# Reading a minibinder interface against a hemerythrin-like protein

Our starting design is a helical minibinder of 85 residues, set against a hemerythrin-like domain-containing protein from Gammaproteobacteria. Every structure and outcome here is computed, and none has been confirmed by experiment.

Target sequence: MKRFLTWRDDWYLGIDEIDQQHLHLVELVNQVADSVMRQNSESNDDGAAMRLVLQLQEETRQHFRDEEAFMRNHEYPQVSSHHREHALLQAELSDLIREIEEGKRRLDIETLTSLKYWLIDHVIDSDMDIARYMNSR

Starting design: MIDVEEAMKELKKRIEEKGEDPEALAKEFGEYVKEKGISLKKVYKEAKELAKNEYLDSKQKRTMVRVARIIKFLAIENGELKYLN

The binder meets the target mainly through its own helix 4. Along that helix, R62 forms a salt bridge with target D95, R66 with target E99, R69 with target E92 and D121, and K72 with target D121 and D125. Binder F73 rests against target Y117, I120 and D121, and binder E77 hydrogen-bonds to the same tyrosine. Earlier in the binder's chain, D21 and E23 pair with target R105, and K27 with target E110.

Each design is made from the running best and compared with it. At first, that means the starting design.

## 1. I to V at position 70

The short version for I to V at position 70: likely worse binding. Binder I70, on helix 4, only grazes target Y117. Valine is shorter by a methyl group, and with it the binder cannot be placed reliably. So light a contact does little to explain the loss. I70 stays.

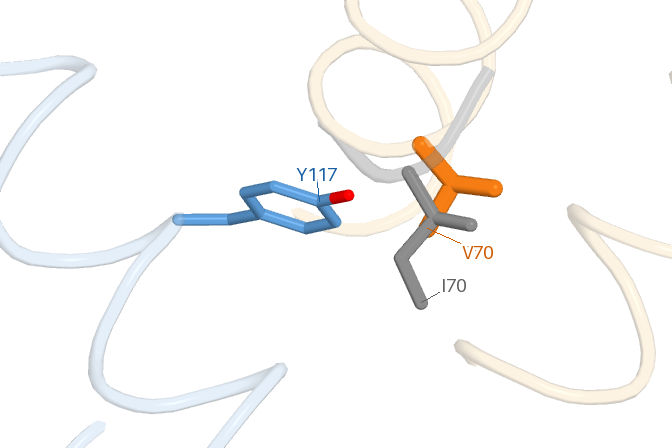
I to V at position 70 beside target Y117, with the old side chain gray, the new one orange and the target's residues blue. Here and below, any dashes link polar atoms that lie close in one sampled model; the discussion ignores those that don't recur across predictions.

## 2. K to R at position 27, I to V at position 70

The design with K to R at position 27 and I to V at position 70 behaves, in prediction, as a compromised binder. Arginine keeps the charge that K27, on binder helix 2, offers target E110, but no dependable complex emerges. The valine near target Y117 is already unfavorable alone, so we cannot blame the arginine. Neither swap is kept.

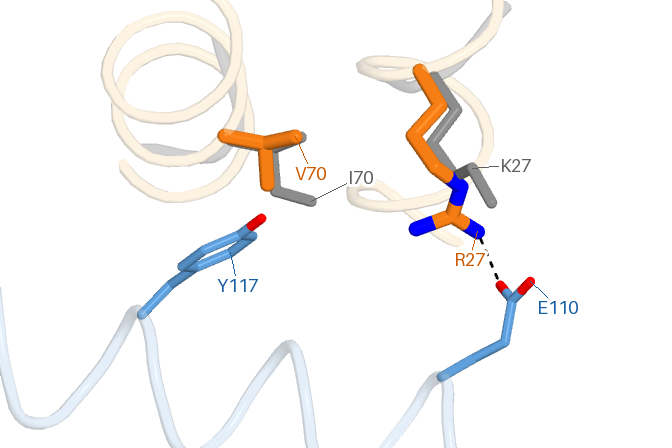
K to R at position 27 and I to V at position 70, with target E110 and Y117.

## 3. R to K at position 62

R to K at position 62, applied to this binder, yields looser predicted binding. Binder R62 lies against target A91 and forms a salt bridge with target D95. With lysine, the binding arrangement becomes uncertain. Since the charge is unchanged, arginine's reach or its broad guanidinium group may be what counts. R62 stays.

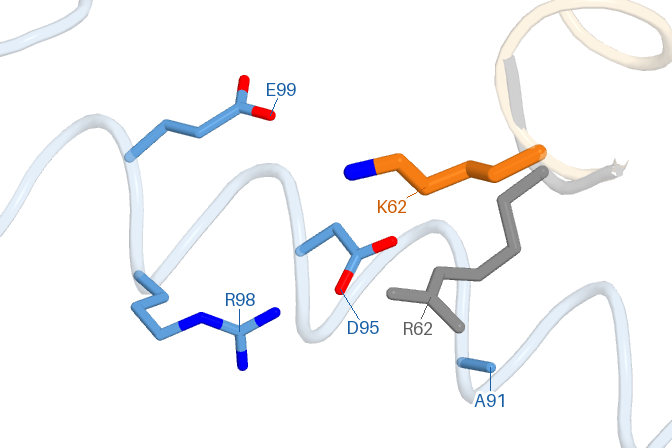
R to K at position 62, overlaid on the earlier pose, with target A91, D95, R98 and E99.

## 4. K to R at position 27, F to Y at position 73

Carrying K to R at position 27 and F to Y at position 73, the design is predicted to be a weaker binder than the running best. The swaps alter both the partner of target E110 and the ring against target Y117, I120 and D121. With no reliable pose and neither swap isolated in this background, we cannot apportion the loss. Both are dropped.

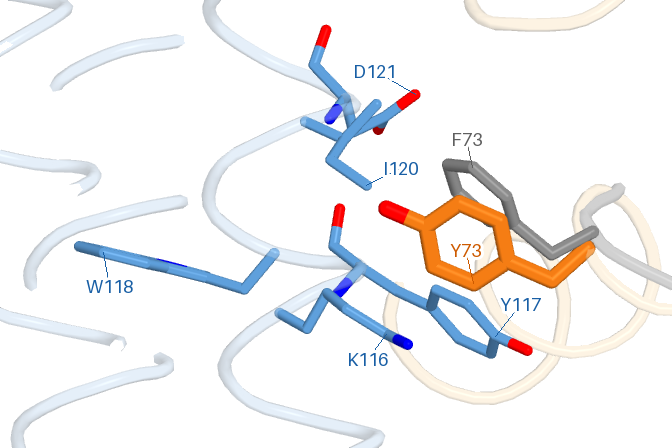
F to Y at position 73, overlaid on the earlier pose, with target K116, Y117, W118, I120 and D121.

## 5. K to Y at position 59

Here's my read on K to Y at position 59: probably a loss in predicted affinity. Binder K59, on helix 4, has no consistent partner on the target, yet tyrosine leaves the complex poorly defined. The contacts do not explain this result, and the starting design remains the running best.

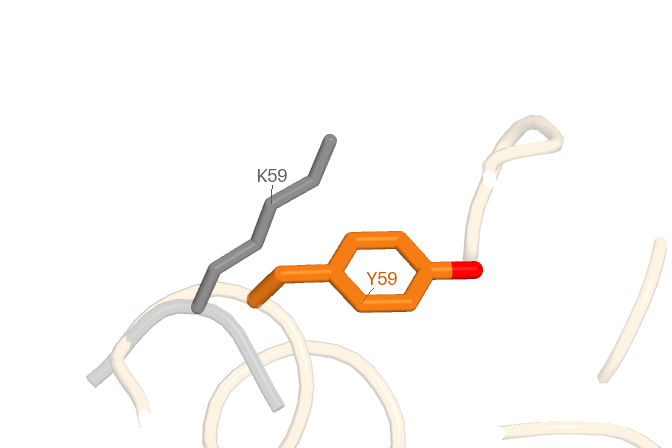
K to Y at position 59, overlaid on the earlier pose, with no target residue near enough to draw.

## 6. K to M at position 61, L to K at position 74

The short version for K to M at position 61 with L to K at position 74: far better predicted binding. Both sit on binder helix 4. Position 61 makes no lasting target contact before or after, and position 74 goes from none to a brush with target Y117.

Elsewhere, binder Y44 now leans on target D121 and hydrogen-bonds to it, while binder E23 comes near the like-charged target E110. The salt bridges from binder D21 to target R105 and from binder K72 to target D125 disappear. The swapped residues' own contacts cannot explain so large a gain, so the effect may be indirect, through how the binder seats itself. Both swaps pass into the new running best, with the credit undivided.

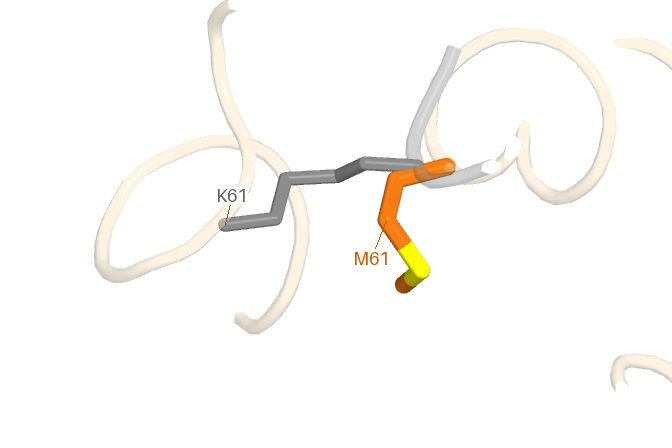
K to M at position 61, with no target residue near enough to draw.

## 7. K to Y at position 59

On this new background, the design with K to Y at position 59 is predicted to behave as a severely compromised binder. Binder K59 now has a salt bridge to target E99, although it also lies near the positive target R98. Tyrosine cannot form that ion pair, which may be one reason no clear pose is found. The swap also hurt before the bridge existed, so that is unlikely to be the whole story. K59 stays.

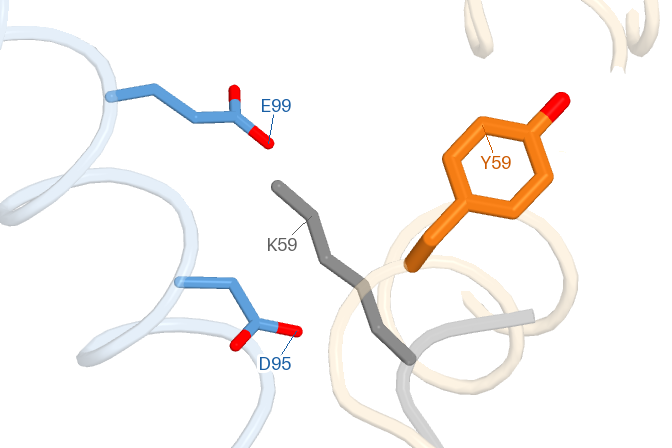
K to Y at position 59, overlaid on the earlier pose, with target D95 and E99.

## 8. E to R at position 23, E to L at position 77

E to R at position 23 and E to L at position 77, applied together, yield much looser predicted binding. Binder E23 pairs with target R105 while lying against target E110. Binder E77 pairs with target K116 and hydrogen-bonds to target Y117.

Arginine might suit target E110 but would face a like charge in target R105, and leucine can make neither of glutamate's polar bonds. Either swap could be why the binder has no settled position. Both glutamates stay.

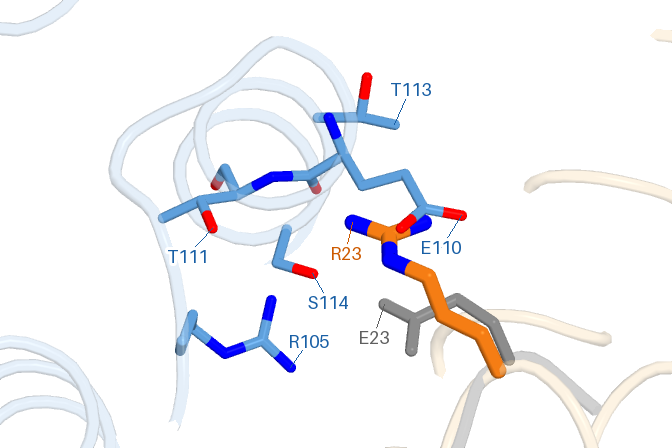
E to R at position 23, overlaid on the earlier pose, with target R105, E110, T111, T113 and S114.

## 9. K to V at position 74

Carrying K to V at position 74, the design is expected to bind far more weakly than the running best. Binder K74 only skims target Y117, yet with valine the pose becomes unreliable. Binder M61 is still present, so position 74 matters in its own right. Perhaps a positive charge suits this acidic target face better than leucine or valine does, and valine is also a poor helix former. K74 stays.

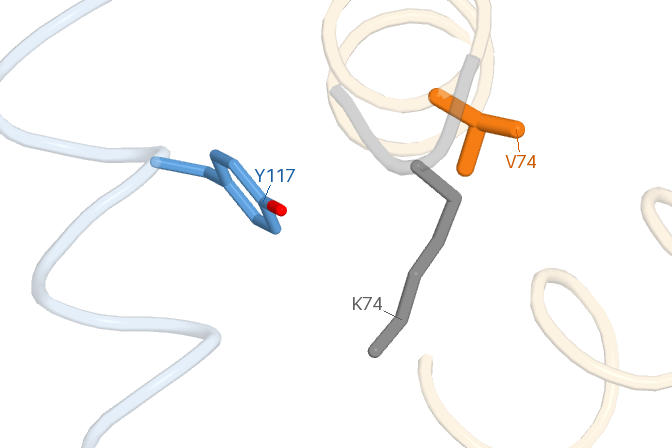
K to V at position 74, beside target Y117.

## 10. F to R at position 73

Here's my read on F to R at position 73: a large loss in predicted affinity. The binder's ring nestles among target Y117, I120, D121 and I124. Arginine could in principle pair with the aspartate, but no convincing complex forms. This mostly nonpolar patch probably prefers a ring to a flexible, charged chain, and the swap is dropped.

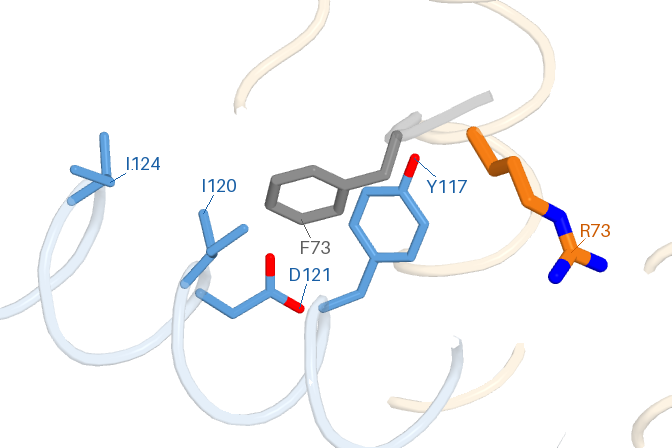
F to R at position 73, with target Y117, I120, D121 and I124.

## 11. K to D at position 52

The short version for K to D at position 52: far worse predicted binding. K52, on binder helix 3, stretches along target R84, E85 and L88 and pairs with that glutamate. The short aspartate reaches only target R84, forming a salt bridge there.

Binder K72 takes over target D125 from binder K48, and binder L84 loses touch with target I124. The new ion pairs apparently cannot repay the lost contacts, so the swap is dropped.

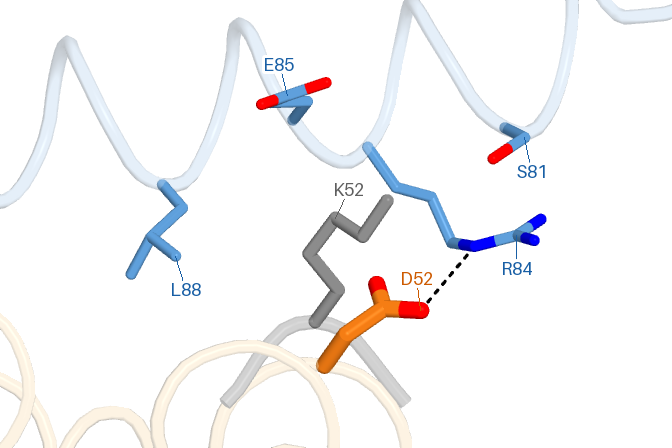
K to D at position 52, with target S81, R84, E85 and L88.

## 12. R to E at position 66

The design with R to E at position 66 behaves, as modelled, as a badly compromised binder. R66, on binder helix 4, bridges to target E99 while sitting near target R105. Glutamate might attract that arginine, but it would repel the former partner, and no trustworthy pose results. The pairing with target E99 seems to matter more. R66 stays.

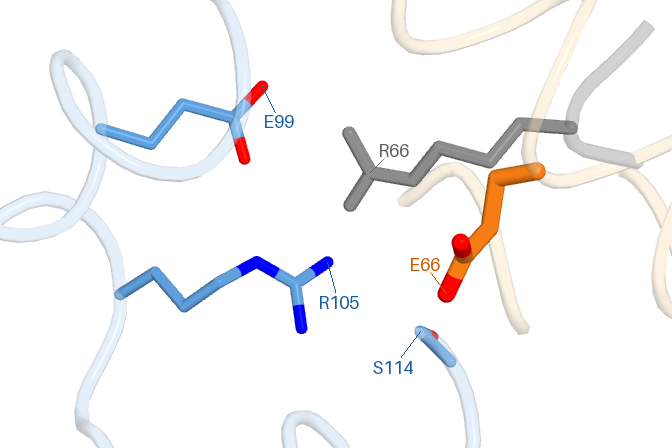
R to E at position 66, overlaid on the earlier pose, with target E99, R105 and S114.

## 13. K to T at position 59

K to T at position 59, applied to this binder, is predicted to yield a far looser complex. Threonine cannot replace the salt bridge to target E99, and the binder's placement becomes doubtful. A small neutral residue and a large one have now both lost here, which points to lysine's charge or flexible reach more than to crowding. K59 stays.

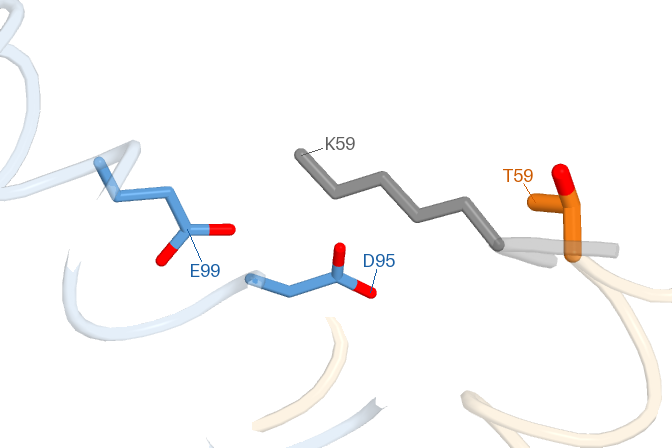
K to T at position 59, with target D95 and E99.

## 14. F to H at position 73

Carrying F to H at position 73, the design is predicted to bind about as well as the running best. Histidine keeps a ring against target Y117, I120 and D121, gives up target I124 and adds a hydrogen bond to target D121. Binder Y44 and K72 also pick up target D125, and binder I70 settles against target Y117. These gains may simply offset a smaller, less hydrophobic ring. The running best is unchanged.

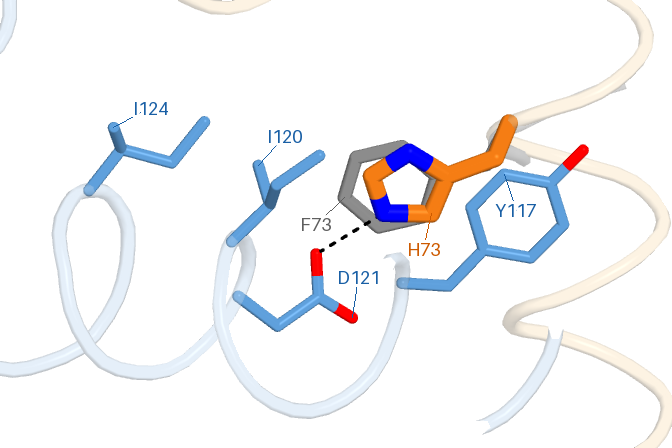
F to H at position 73, with target Y117, I120, D121 and I124.

## 15. K to Y at position 52

Here's my read on K to Y at position 52: a steep fall in expected affinity. Tyrosine gives up the charge that pairs with target E85 and puts a rigid ring where a slender chain follows target R84, E85 and L88. A poor fit is plausible, though the new complex is too uncertain to show one. The swap is dropped.

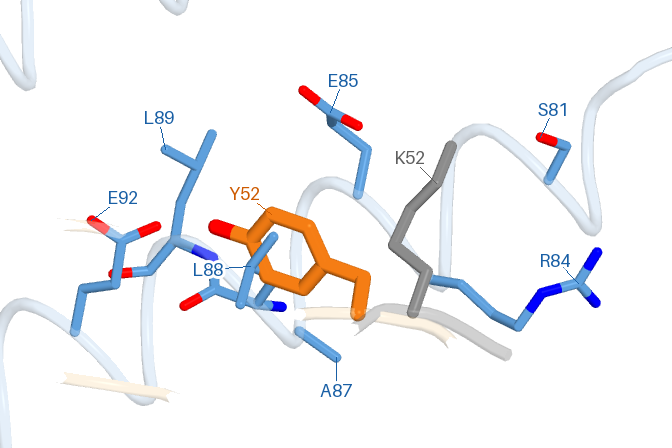
K to Y at position 52, overlaid on the earlier pose, with target residues including R84, E85 and L88.

## 16. K to D at position 48

The short version for K to D at position 48: much worse computed binding. K48, on binder helix 3, pairs with target E85 and D125 and touches target L88. Aspartate would bring a negative charge toward those carboxylates, and repulsion is a likely reason that no firm pose is found. K48 stays.

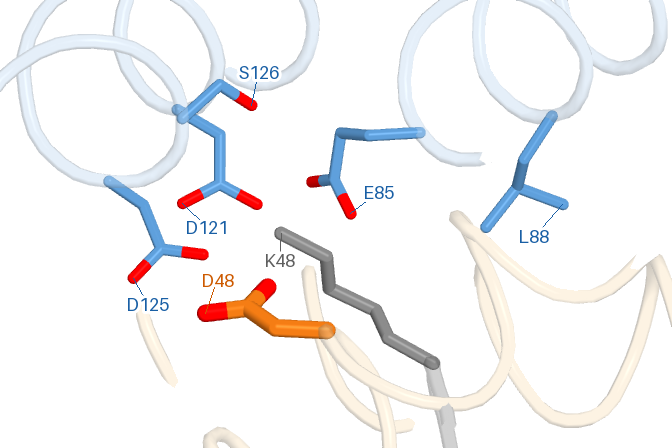
K to D at position 48, overlaid on the earlier pose, with target E85, L88, D121, D125 and S126.

## 17. K to M at position 52

The design with K to M at position 52 behaves, in prediction, as an improved binder. Methionine covers target R84, E85 and L88 as lysine did, without the salt bridge, and binder K48 now lies snugly against target E85.

Compare aspartate and tyrosine at this position. The site seems to want a long, flexible, unbranched chain, and a neutral one may sit more comfortably beside target R84. M52 joins the running best.

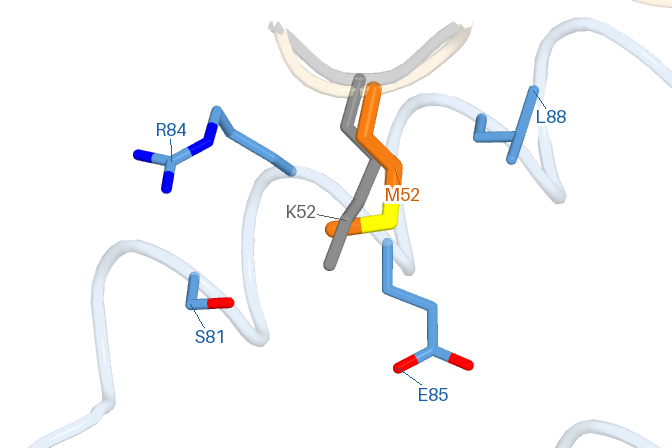
K to M at position 52, with target S81, R84, E85 and L88.

## 18. N to D at position 53

N to D at position 53, applied to this binder, yields far looser modelled binding. N53, on binder helix 3, hydrogen-bonds to target R84. Aspartate has nearly the same shape and might have made a salt bridge, yet the binder can no longer be placed with confidence. The local contact does not explain why. N53 stays.

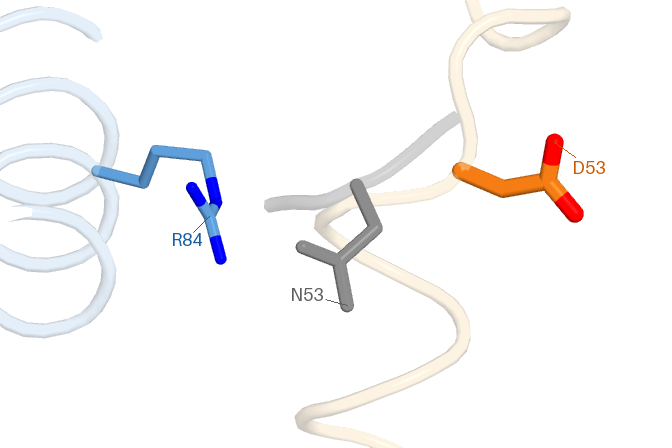
N to D at position 53, beside target R84.

## 19. F to Y at position 73

Carrying F to Y at position 73, the design is predicted to be a stronger binder than the running best. The ring still rests on target Y117, I120 and D121, and tyrosine adds hydrogen bonds to target D121 and D125. Binder E23 also sheds its close like-charge approach to target E110.

Tyrosine seems to combine phenylalanine's broad ring with the polar bonding seen for histidine, and it is kept. The same swap was part of a loss in design 4, but alongside R27 and on the starting background, either of which could account for the difference.

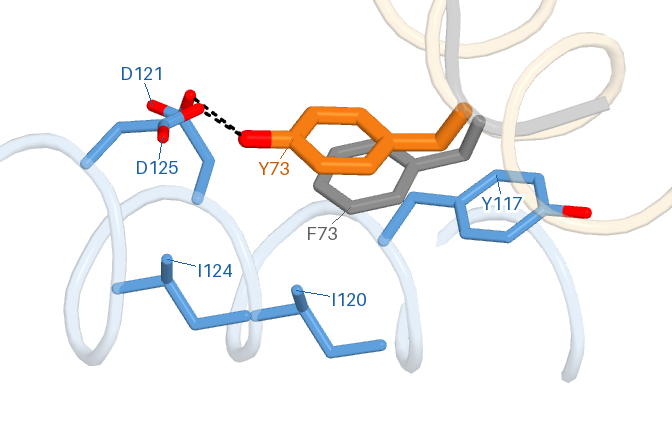
F to Y at position 73, with target Y117, I120, D121, I124 and D125.

## The final design and what the target wants

Design 19 is the overall best, with a confidently modelled interface and far better predicted binding than the start. It carries K to M at positions 52 and 61, F to Y at position 73 and L to K at position 74.

Final design: MIDVEEAMKELKKRIEEKGEDPEALAKEFGEYVKEKGISLKKVYKEAKELAMNEYLDSKQMRTMVRVARIIKYKAIENGELKYLN

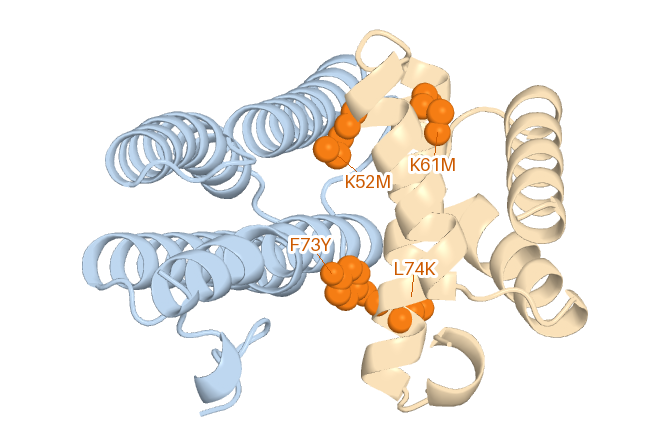
The whole final complex, with the target pale blue, the binder pale orange and the side chains that differ from the start as orange spheres.

The predictions favor positive side chains facing this target's acidic surface: binder K48 toward target E85 and D121, binder K59 and R66 toward target E99, and binder R62, where lysine falls short, toward target D95. Binder R69 and K72 extend the pattern, though neither was varied. Lysine is also favored at binder position 74 despite its slight contact, while the contribution of binder M61 remains unresolved.

Shape appears to matter where the binder packs closely. At binder position 73, the predictions favor an aromatic ring against target Y117 and I120, best of all a tyrosine that also bonds to the neighboring aspartates. At binder position 52, they favor a slender, flexible methionine across target R84, E85 and L88.

They disfavor acids at binder positions 48, 52, 53 and 66, tyrosine at 52, tyrosine or threonine at 59, valine at 70 or 74, and arginine at 73. They also disfavor replacing binder E23 and E77 together, the glutamates that pair with target R105 and K116.